# Mutating a minibinder against NIF3

The surface covered by the binder consists of two helical stretches and their neighbouring loops, with a mix of alanines, valines and charged residues. It belongs to NGG1p interacting factor NIF3 from Auritidibacter, and the sequence used may be one domain of that protein. The binder is a helical miniprotein of 89 residues.

Target sequence: MSYAVIVIYVPTENAEAVRDALAEAVGPIGEYYGASFTSQGTGRFTPLPGAAPAIGEVARAEEVAEDRIEMMAPIDKARAAVQAALAVHPYEQPAYHIIPVSTLEDFRE

Starting binder: GERRRLAEGYVEAMSNRGLSEEERERAAEAAQRRIVEYIERNFGSEEERERKKRVLRNIANAMRASRRRKWSREEAQVVVALLERLLSQ

This is the structural model for those sequences.
Amino acid sequence: MSYAVIVIYVPTENAEAVRDALAEAVGPIGEYYGASFTSQGTGRFTPLPGAAPAIGEVARAEEVAEDRIEMMAPIDKARAAVQAALAVHPYEQPAYHIIPVSTLEDFRE
Amino acid sequence: GERRRLAEGYVEAMSNRGLSEEERERAAEAAQRRIVEYIERNFGSEEERERKKRVLRNIANAMRASRRRKWSREEAQVVVALLERLLSQ
């Protein structure tokens, strides 16, 4: 029963689709579907020559309102869930992480 | 099976570069309607049908908002699998 937390950063206007793709790929966990947490912030980046930016222009620093989506998933579903999220993500190279985590079951007395 | 054909049909409609933008939009709308009809026929719970239709709408909107992003064959297959899973019982 190994888990990871999937973290994905996405412009706020696109976050609902990314959350839905994650939730559908992960499926229900116990009695809940789509359990996740989202925080909001400012993404900052400068596209370099050769980029095909969905937002902004090459060589110009950008600040974008973004959602940071956290969703826990069984480890064996994490790859497919991230792939689904990336397929609907507006960026070609979005920022994301898969963070293996422990739960109480991993700590016995 | 039918779920895969519907998913493939939608992704084909969205990614067919041989069509004008207007033709792609019409084809994508028609493919989306077929998926909605499948959801209405195959799931008895109103709550579940509405959830699946909402998820479909959000995925479709995200794909339409993608500005001329070229999908690799691999990316297209990921979306097919996602849509097929959405349609599974």

All structures and effects come from computational prediction of the interface, not from measurement. Each design makes one mutation in the running best and is compared with it.

## 1. L82Y

Binder L82 sits on helix 4. Its contacts are unknown, because the starting design cannot be placed reliably on the target. After L82Y, the modelled interface is plausibly less stable. The placement remains uncertain, so no contact explains the loss.

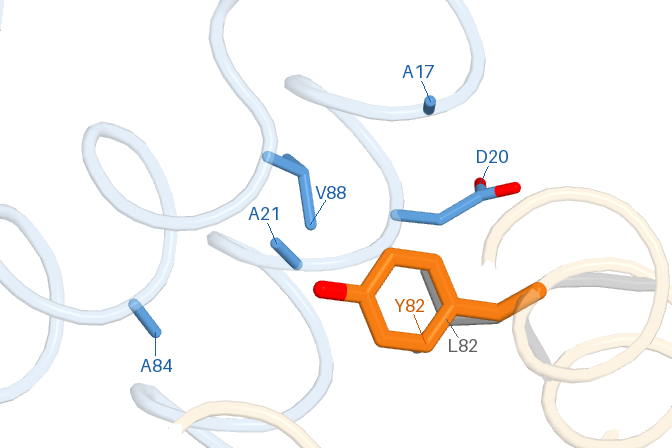
L82Y, with the old binder laid onto the new pose, showing the old side chain in gray, the new one in orange, and target A17, D20, A21, A84 and V88 in blue. Only one of the repeated predictions is pictured each time, with dashes for its possible hydrogen bonds; the description keeps to bonds found in a majority of the models.

## 2. R85H

Binder R85, also on helix 4, likewise has no assignable partners. With R85H, predicted binding goes down. There is again no dependable pose to interpret, and the starting design remains the running best.

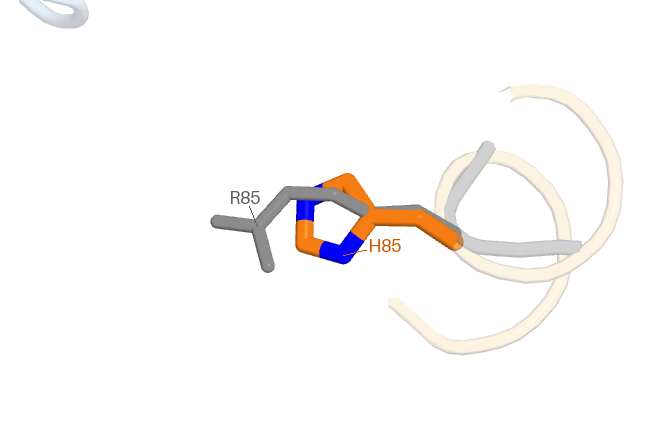
R85H, with the old binder laid onto the new pose and no target residue near enough to draw.

## 3. A62G

Binder A62 lies on helix 3, its contacts undefined. With A62G in place, predicted binding is far stronger than for the running best. The binder now settles into a definite pose, with G62 just grazing target A17 and V88. Losing the methyl group probably lets the helix approach these residues more closely, outweighing glycine's usual cost to helix stability. A62G is carried forward.

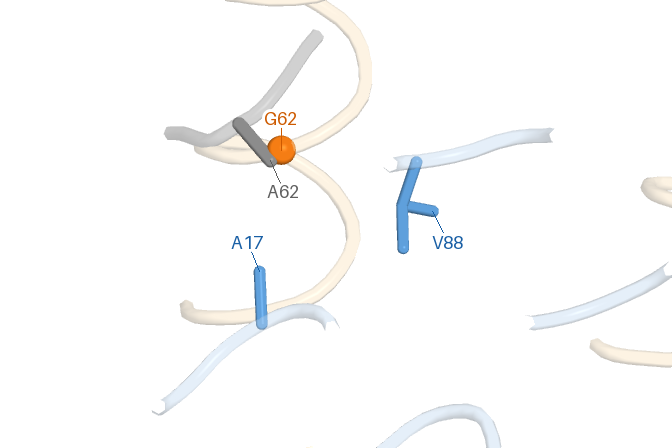
A62G beside target A17 and V88.

## 4. R85D

In the running best, binder R85 hydrogen-bonds to the backbone of target E24 and rests against A25, close to the like-charged K77. R85D leaves a far weaker binder in the prediction, with no reliable pose. Although a negative charge might seem to suit target K77, aspartate is short and cannot donate that hydrogen bond, which may matter more.

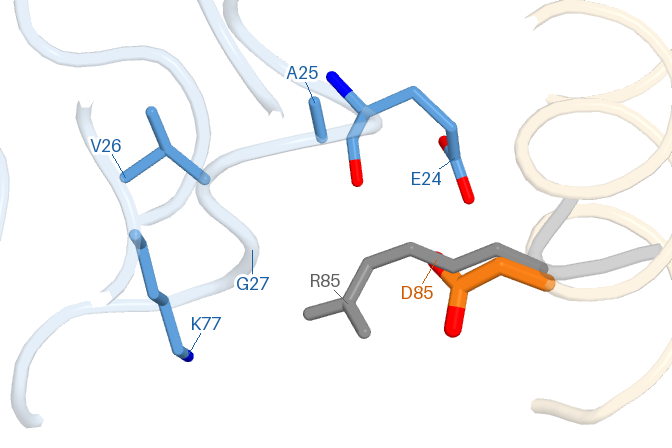
R85D laid onto the earlier pose, with target E24, A25, V26, G27 and K77.

## 5. V78N

Binder V78, on helix 4, sits against target Q83 and A84. Here V78N sharply lowers predicted binding, and the docking becomes uncertain. The likely cost is a polar amide pressed against a patch that suits a small nonpolar side chain.

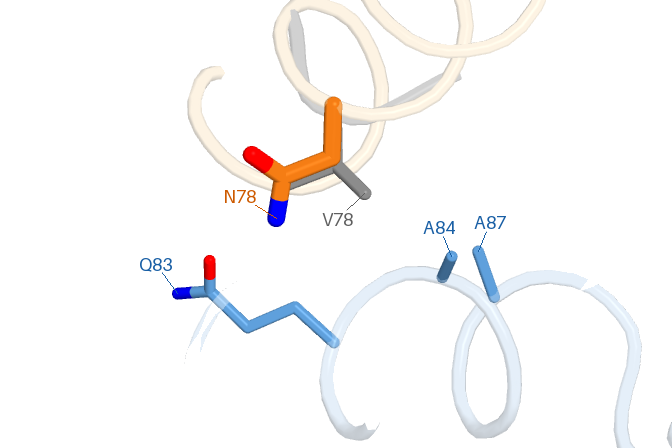
V78N laid onto the earlier pose, with target Q83, A84 and A87.

## 6. R17G

Binder R17 is in a loop and makes no lasting contact with the target. The modelled interface after R17G is plausibly as stable as before. Glycine does not engage the target either, suggesting that this position contributes little. The mutation is not kept.

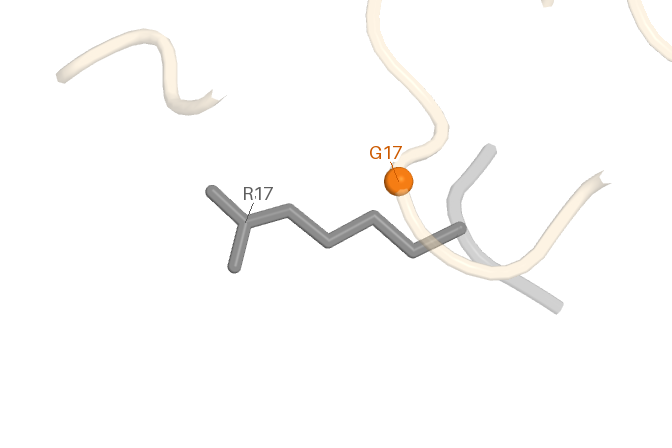
R17G, with no target residue close enough to show.

## 7. L82F

In the running best, binder L82 nestles against target A21, E24 and A84, spanning both helical stretches. With L82F, predicted binding drops steeply and the pose is no longer well defined. Phenylalanine is also hydrophobic, so the probable fault is its larger, rigid ring. That would fit the earlier loss with tyrosine too.

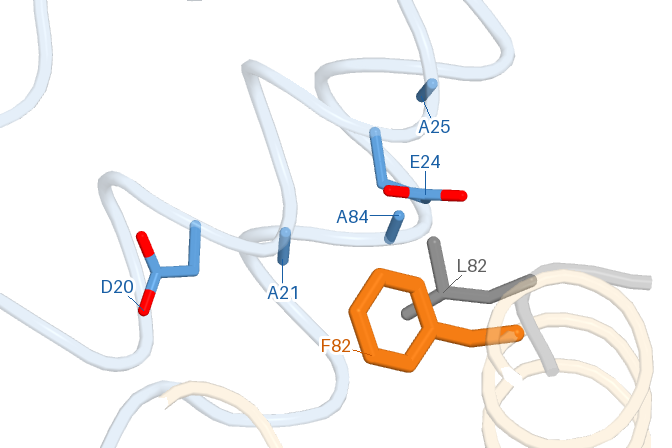
L82F among target D20, A21, E24, A25 and A84.

## 8. L86K

Binder L86, on helix 4, lies against target E24 and hydrogen-bonds to it through its own backbone. With L86K in place, binding is expected to be much weaker than for the running best. No trustworthy pose emerges. Lysine could in principle pair with the glutamate, but leucine's shape and packing seem more valuable here.

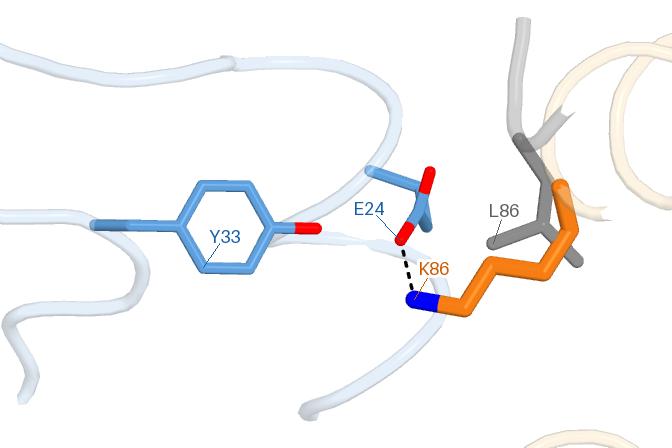
L86K with target E24 and Y33.

## 9. R68M

Binder R68, on helix 3, touches target E92 and hydrogen-bonds to its backbone. R68M leaves an about equally good binder by prediction. M68 has no persistent target contact, while binder S66 gains a hydrogen bond to the backbone of target A87. The changes may offset each other, or the arginine's contact may be worth little. The running best keeps R68.

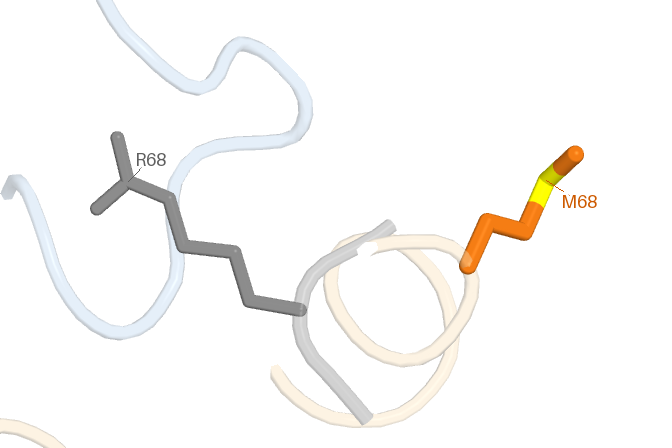
R68M, with the old binder laid onto the new pose and no target residue within drawing range.

## 10. N58R

Binder N58, on helix 3, contacts target E16 and D20 and hydrogen-bonds to the latter. Here N58R greatly lowers computed binding. R58 touches both acidic residues and forms salt bridges with them, so the contacts alone do not explain the loss. Perhaps arginine is too bulky for this close approach.

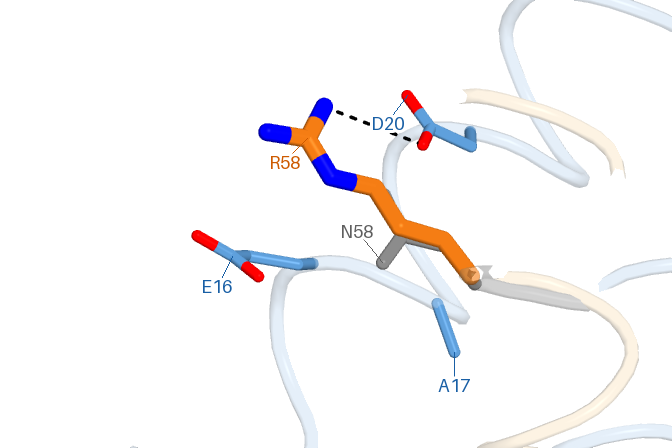
N58R facing target E16, A17 and D20.

## 11. R51W

Binder R51, on helix 3, forms a salt bridge with target E24, and both leans on and hydrogen-bonds to target Y33. The modelled interface after R51W is plausibly less stable. W51 retains only the packing against Y33. Binder S66 gains its hydrogen bond to the target A87 backbone, but this apparently does not repay the lost polar interactions.

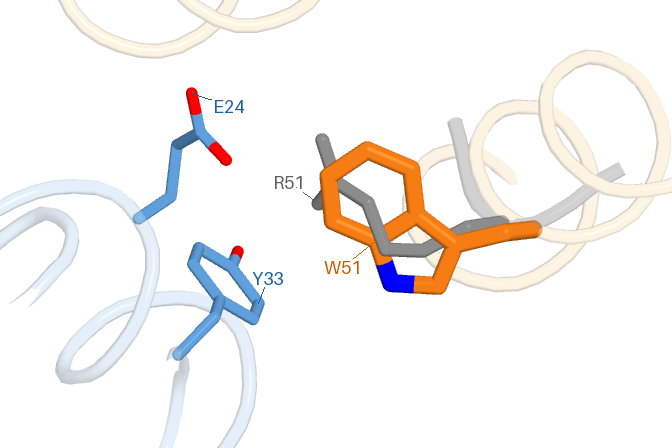
R51W next to target E24 and Y33.

## 12. E84R

Binder E84 is on helix 4 and has no regular partner on the target. With E84R, predicted binding essentially stays put. R84 finds no partner either, which probably explains why the charge reversal is tolerated. The running best is unchanged.

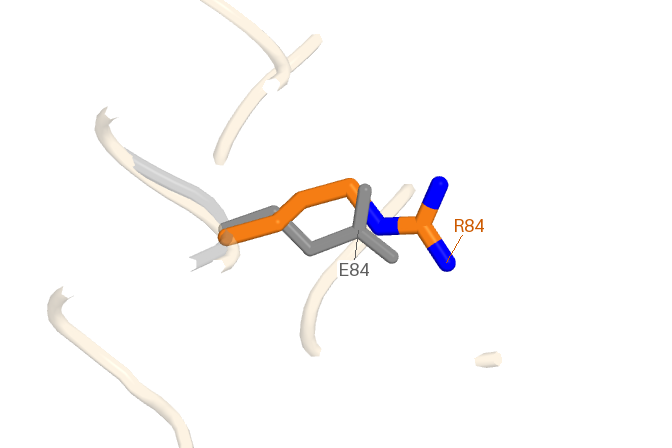
E84R, with no target residue near enough to appear.

## 13. L86F

Binder L86 offers packing and a backbone hydrogen bond to target E24. With L86F in place, predicted binding is weaker than for the running best. F86 still touches E24, but the hydrogen bond is gone. Binder R51 also lets go of target Y33, and binder N58 no longer packs against target D20. New contacts from binder V55 to target E24 and binder S66 to target A87 do not appear to compensate. The ring may nudge the binder out of its preferred seat.

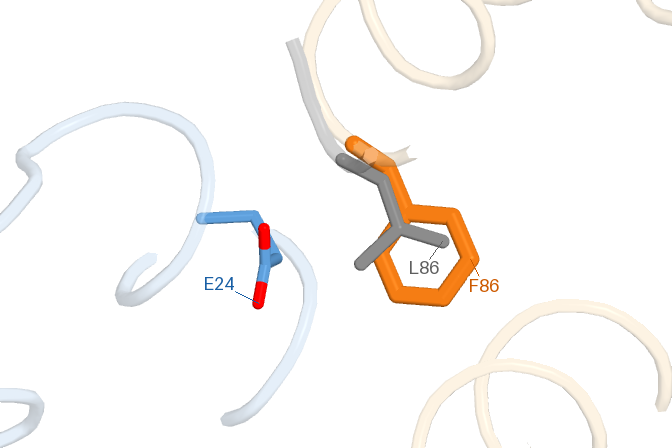
L86F beside target E24.

## 14. V55F

Binder V55, on helix 3, rests on target D20. V55F leaves a much weaker binder in the prediction. F55 reaches both D20 and E24 of the target, and binder R68 gains a contact with target A54. However, binder R51 loses its salt bridge to target E24 and its hold on Y33. The ring plausibly crowds the arginine away from its partners.

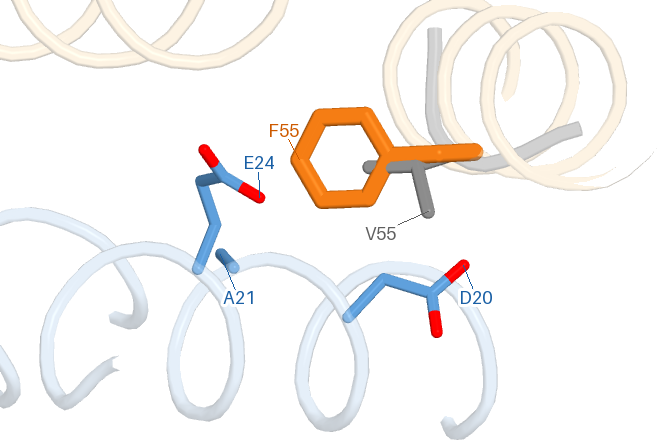
V55F with target D20, A21 and E24.

## 15. I59Y

Binder I59, on helix 3, only brushes target V88. Here I59Y lowers predicted binding by a large margin. Y59 presses against target D20, A21 and V88, but binder N58 and L82 lose their packing against target D20 and A84, respectively. The backbone hydrogen bond from binder L86 to target E24 also disappears. Tyrosine seems to act as a wedge, gaining contacts at its neighbours' expense.

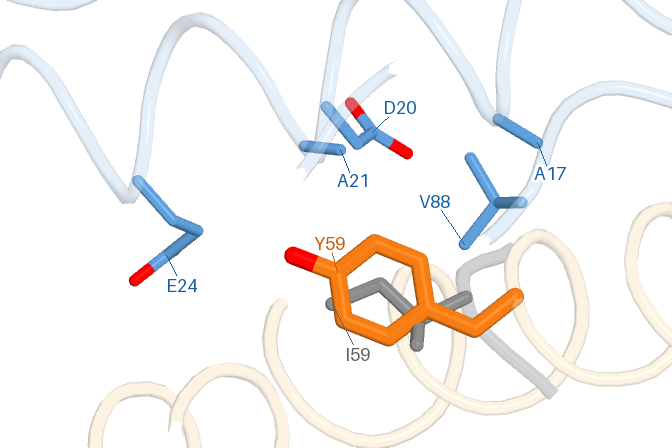
I59Y among target A17, D20, A21, E24 and V88.

## 16. N58S

The running best still carries only A62G, and its N58 sits against target E16 and D20, hydrogen-bonded to D20. The modelled interface after N58S is plausibly more stable. S58 preserves those contacts and adds a hydrogen bond to the E16 backbone. Binder R54 gains a salt bridge with target E16, and binder S66 bonds to the backbone of target A87 and touches V88, while binder V55 loses contact with target D20.

A smaller polar residue probably lets helix 3 sit closer, consistent with arginine's poor showing here. The S66 hydrogen bond is unlikely to be the whole reason, since it also appears in neutral and weaker designs. N58S is carried forward.

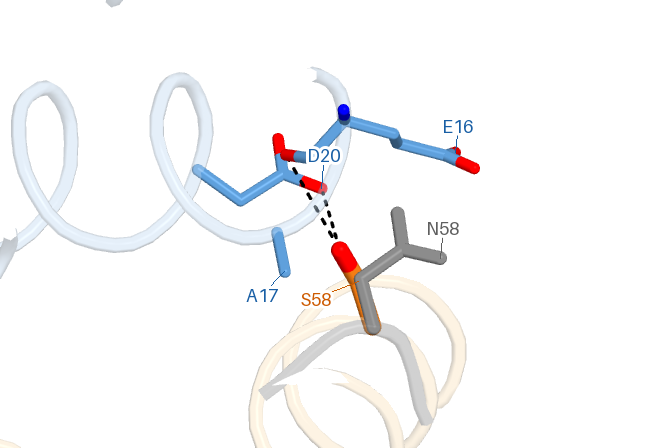
N58S facing target E16, A17 and D20.

## 17. V79L

Binder V79, on helix 4, makes only glancing contact with target A87. With V79L, predicted binding goes up. L79 now packs against A87, and binder R69 gains contact with target Y91, though binder L82 loses one with target A25. The slightly longer side chain probably fills a gap without prying the surfaces apart. V79L is carried forward.

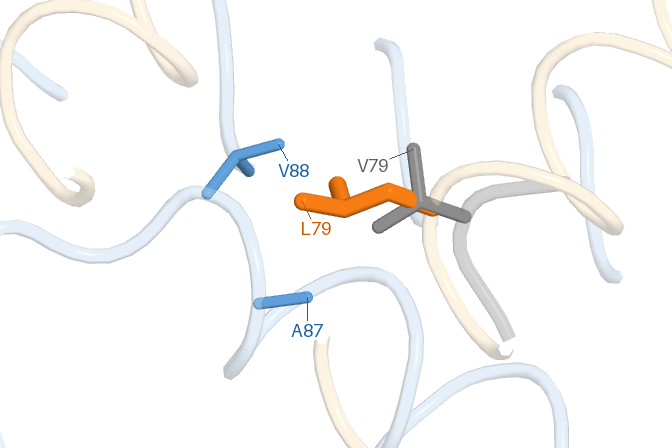
V79L beside target A87 and V88.

## The best design and what the target favors

The best design combines A62G, N58S and V79L. Its interface is confidently modelled, and its predicted binding is far stronger than that of the start.

Final binder: GERRRLAEGYVEAMSNRGLSEEERERAAEAAQRRIVEYIERNFGSEEERERKKRVLRSIANGMRASRRRKWSREEAQVLVALLERLLSQ

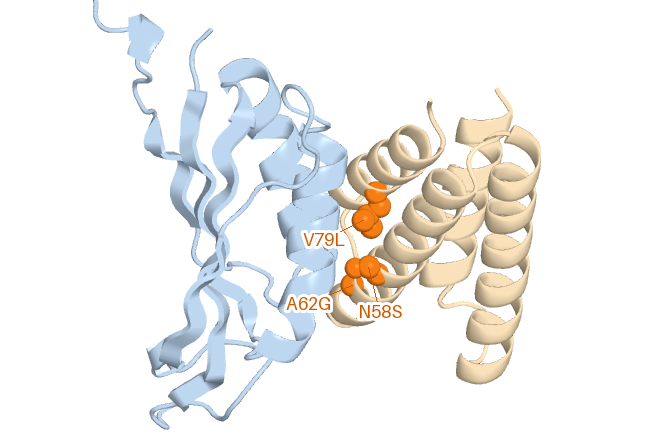
The whole final complex, with the target in pale blue, the binder in pale orange, and side chains that differ from the start as orange spheres.

The predictions favor a close fit of binder helices 3 and 4 against the target. On helix 3, that means glycine at 62, opposite target A17 and V88, and a small hydrogen-bonding serine at 58, opposite target E16 and D20. On helix 4, they favor aliphatic side chains: V78 and L79 near target A87, L82 against target A21 and A84, and L86 against target E24.

Polar contacts surround this packing. Arginine is preferred over the replacements tried at binder position 51, where it engages target E24 and Y33, and at 85, where it reaches the target E24 backbone. In the final model, binder R54 also pairs with target E16 and D20, binder S66 bonds to the target A87 backbone, and binder R69 bonds to the backbone of target L86, H89 and Y91, although no mutation tests these positions. Binder positions 17, 68 and 84 tolerate the changes tried.

The predictions disfavor aromatic rings at binder positions 51, 55, 59, 82 and 86, as well as asparagine at 78, lysine at 86 and arginine at 58. On this surface, they favor side chains sized to the available space over bulkier ones that add contacts or salt bridges.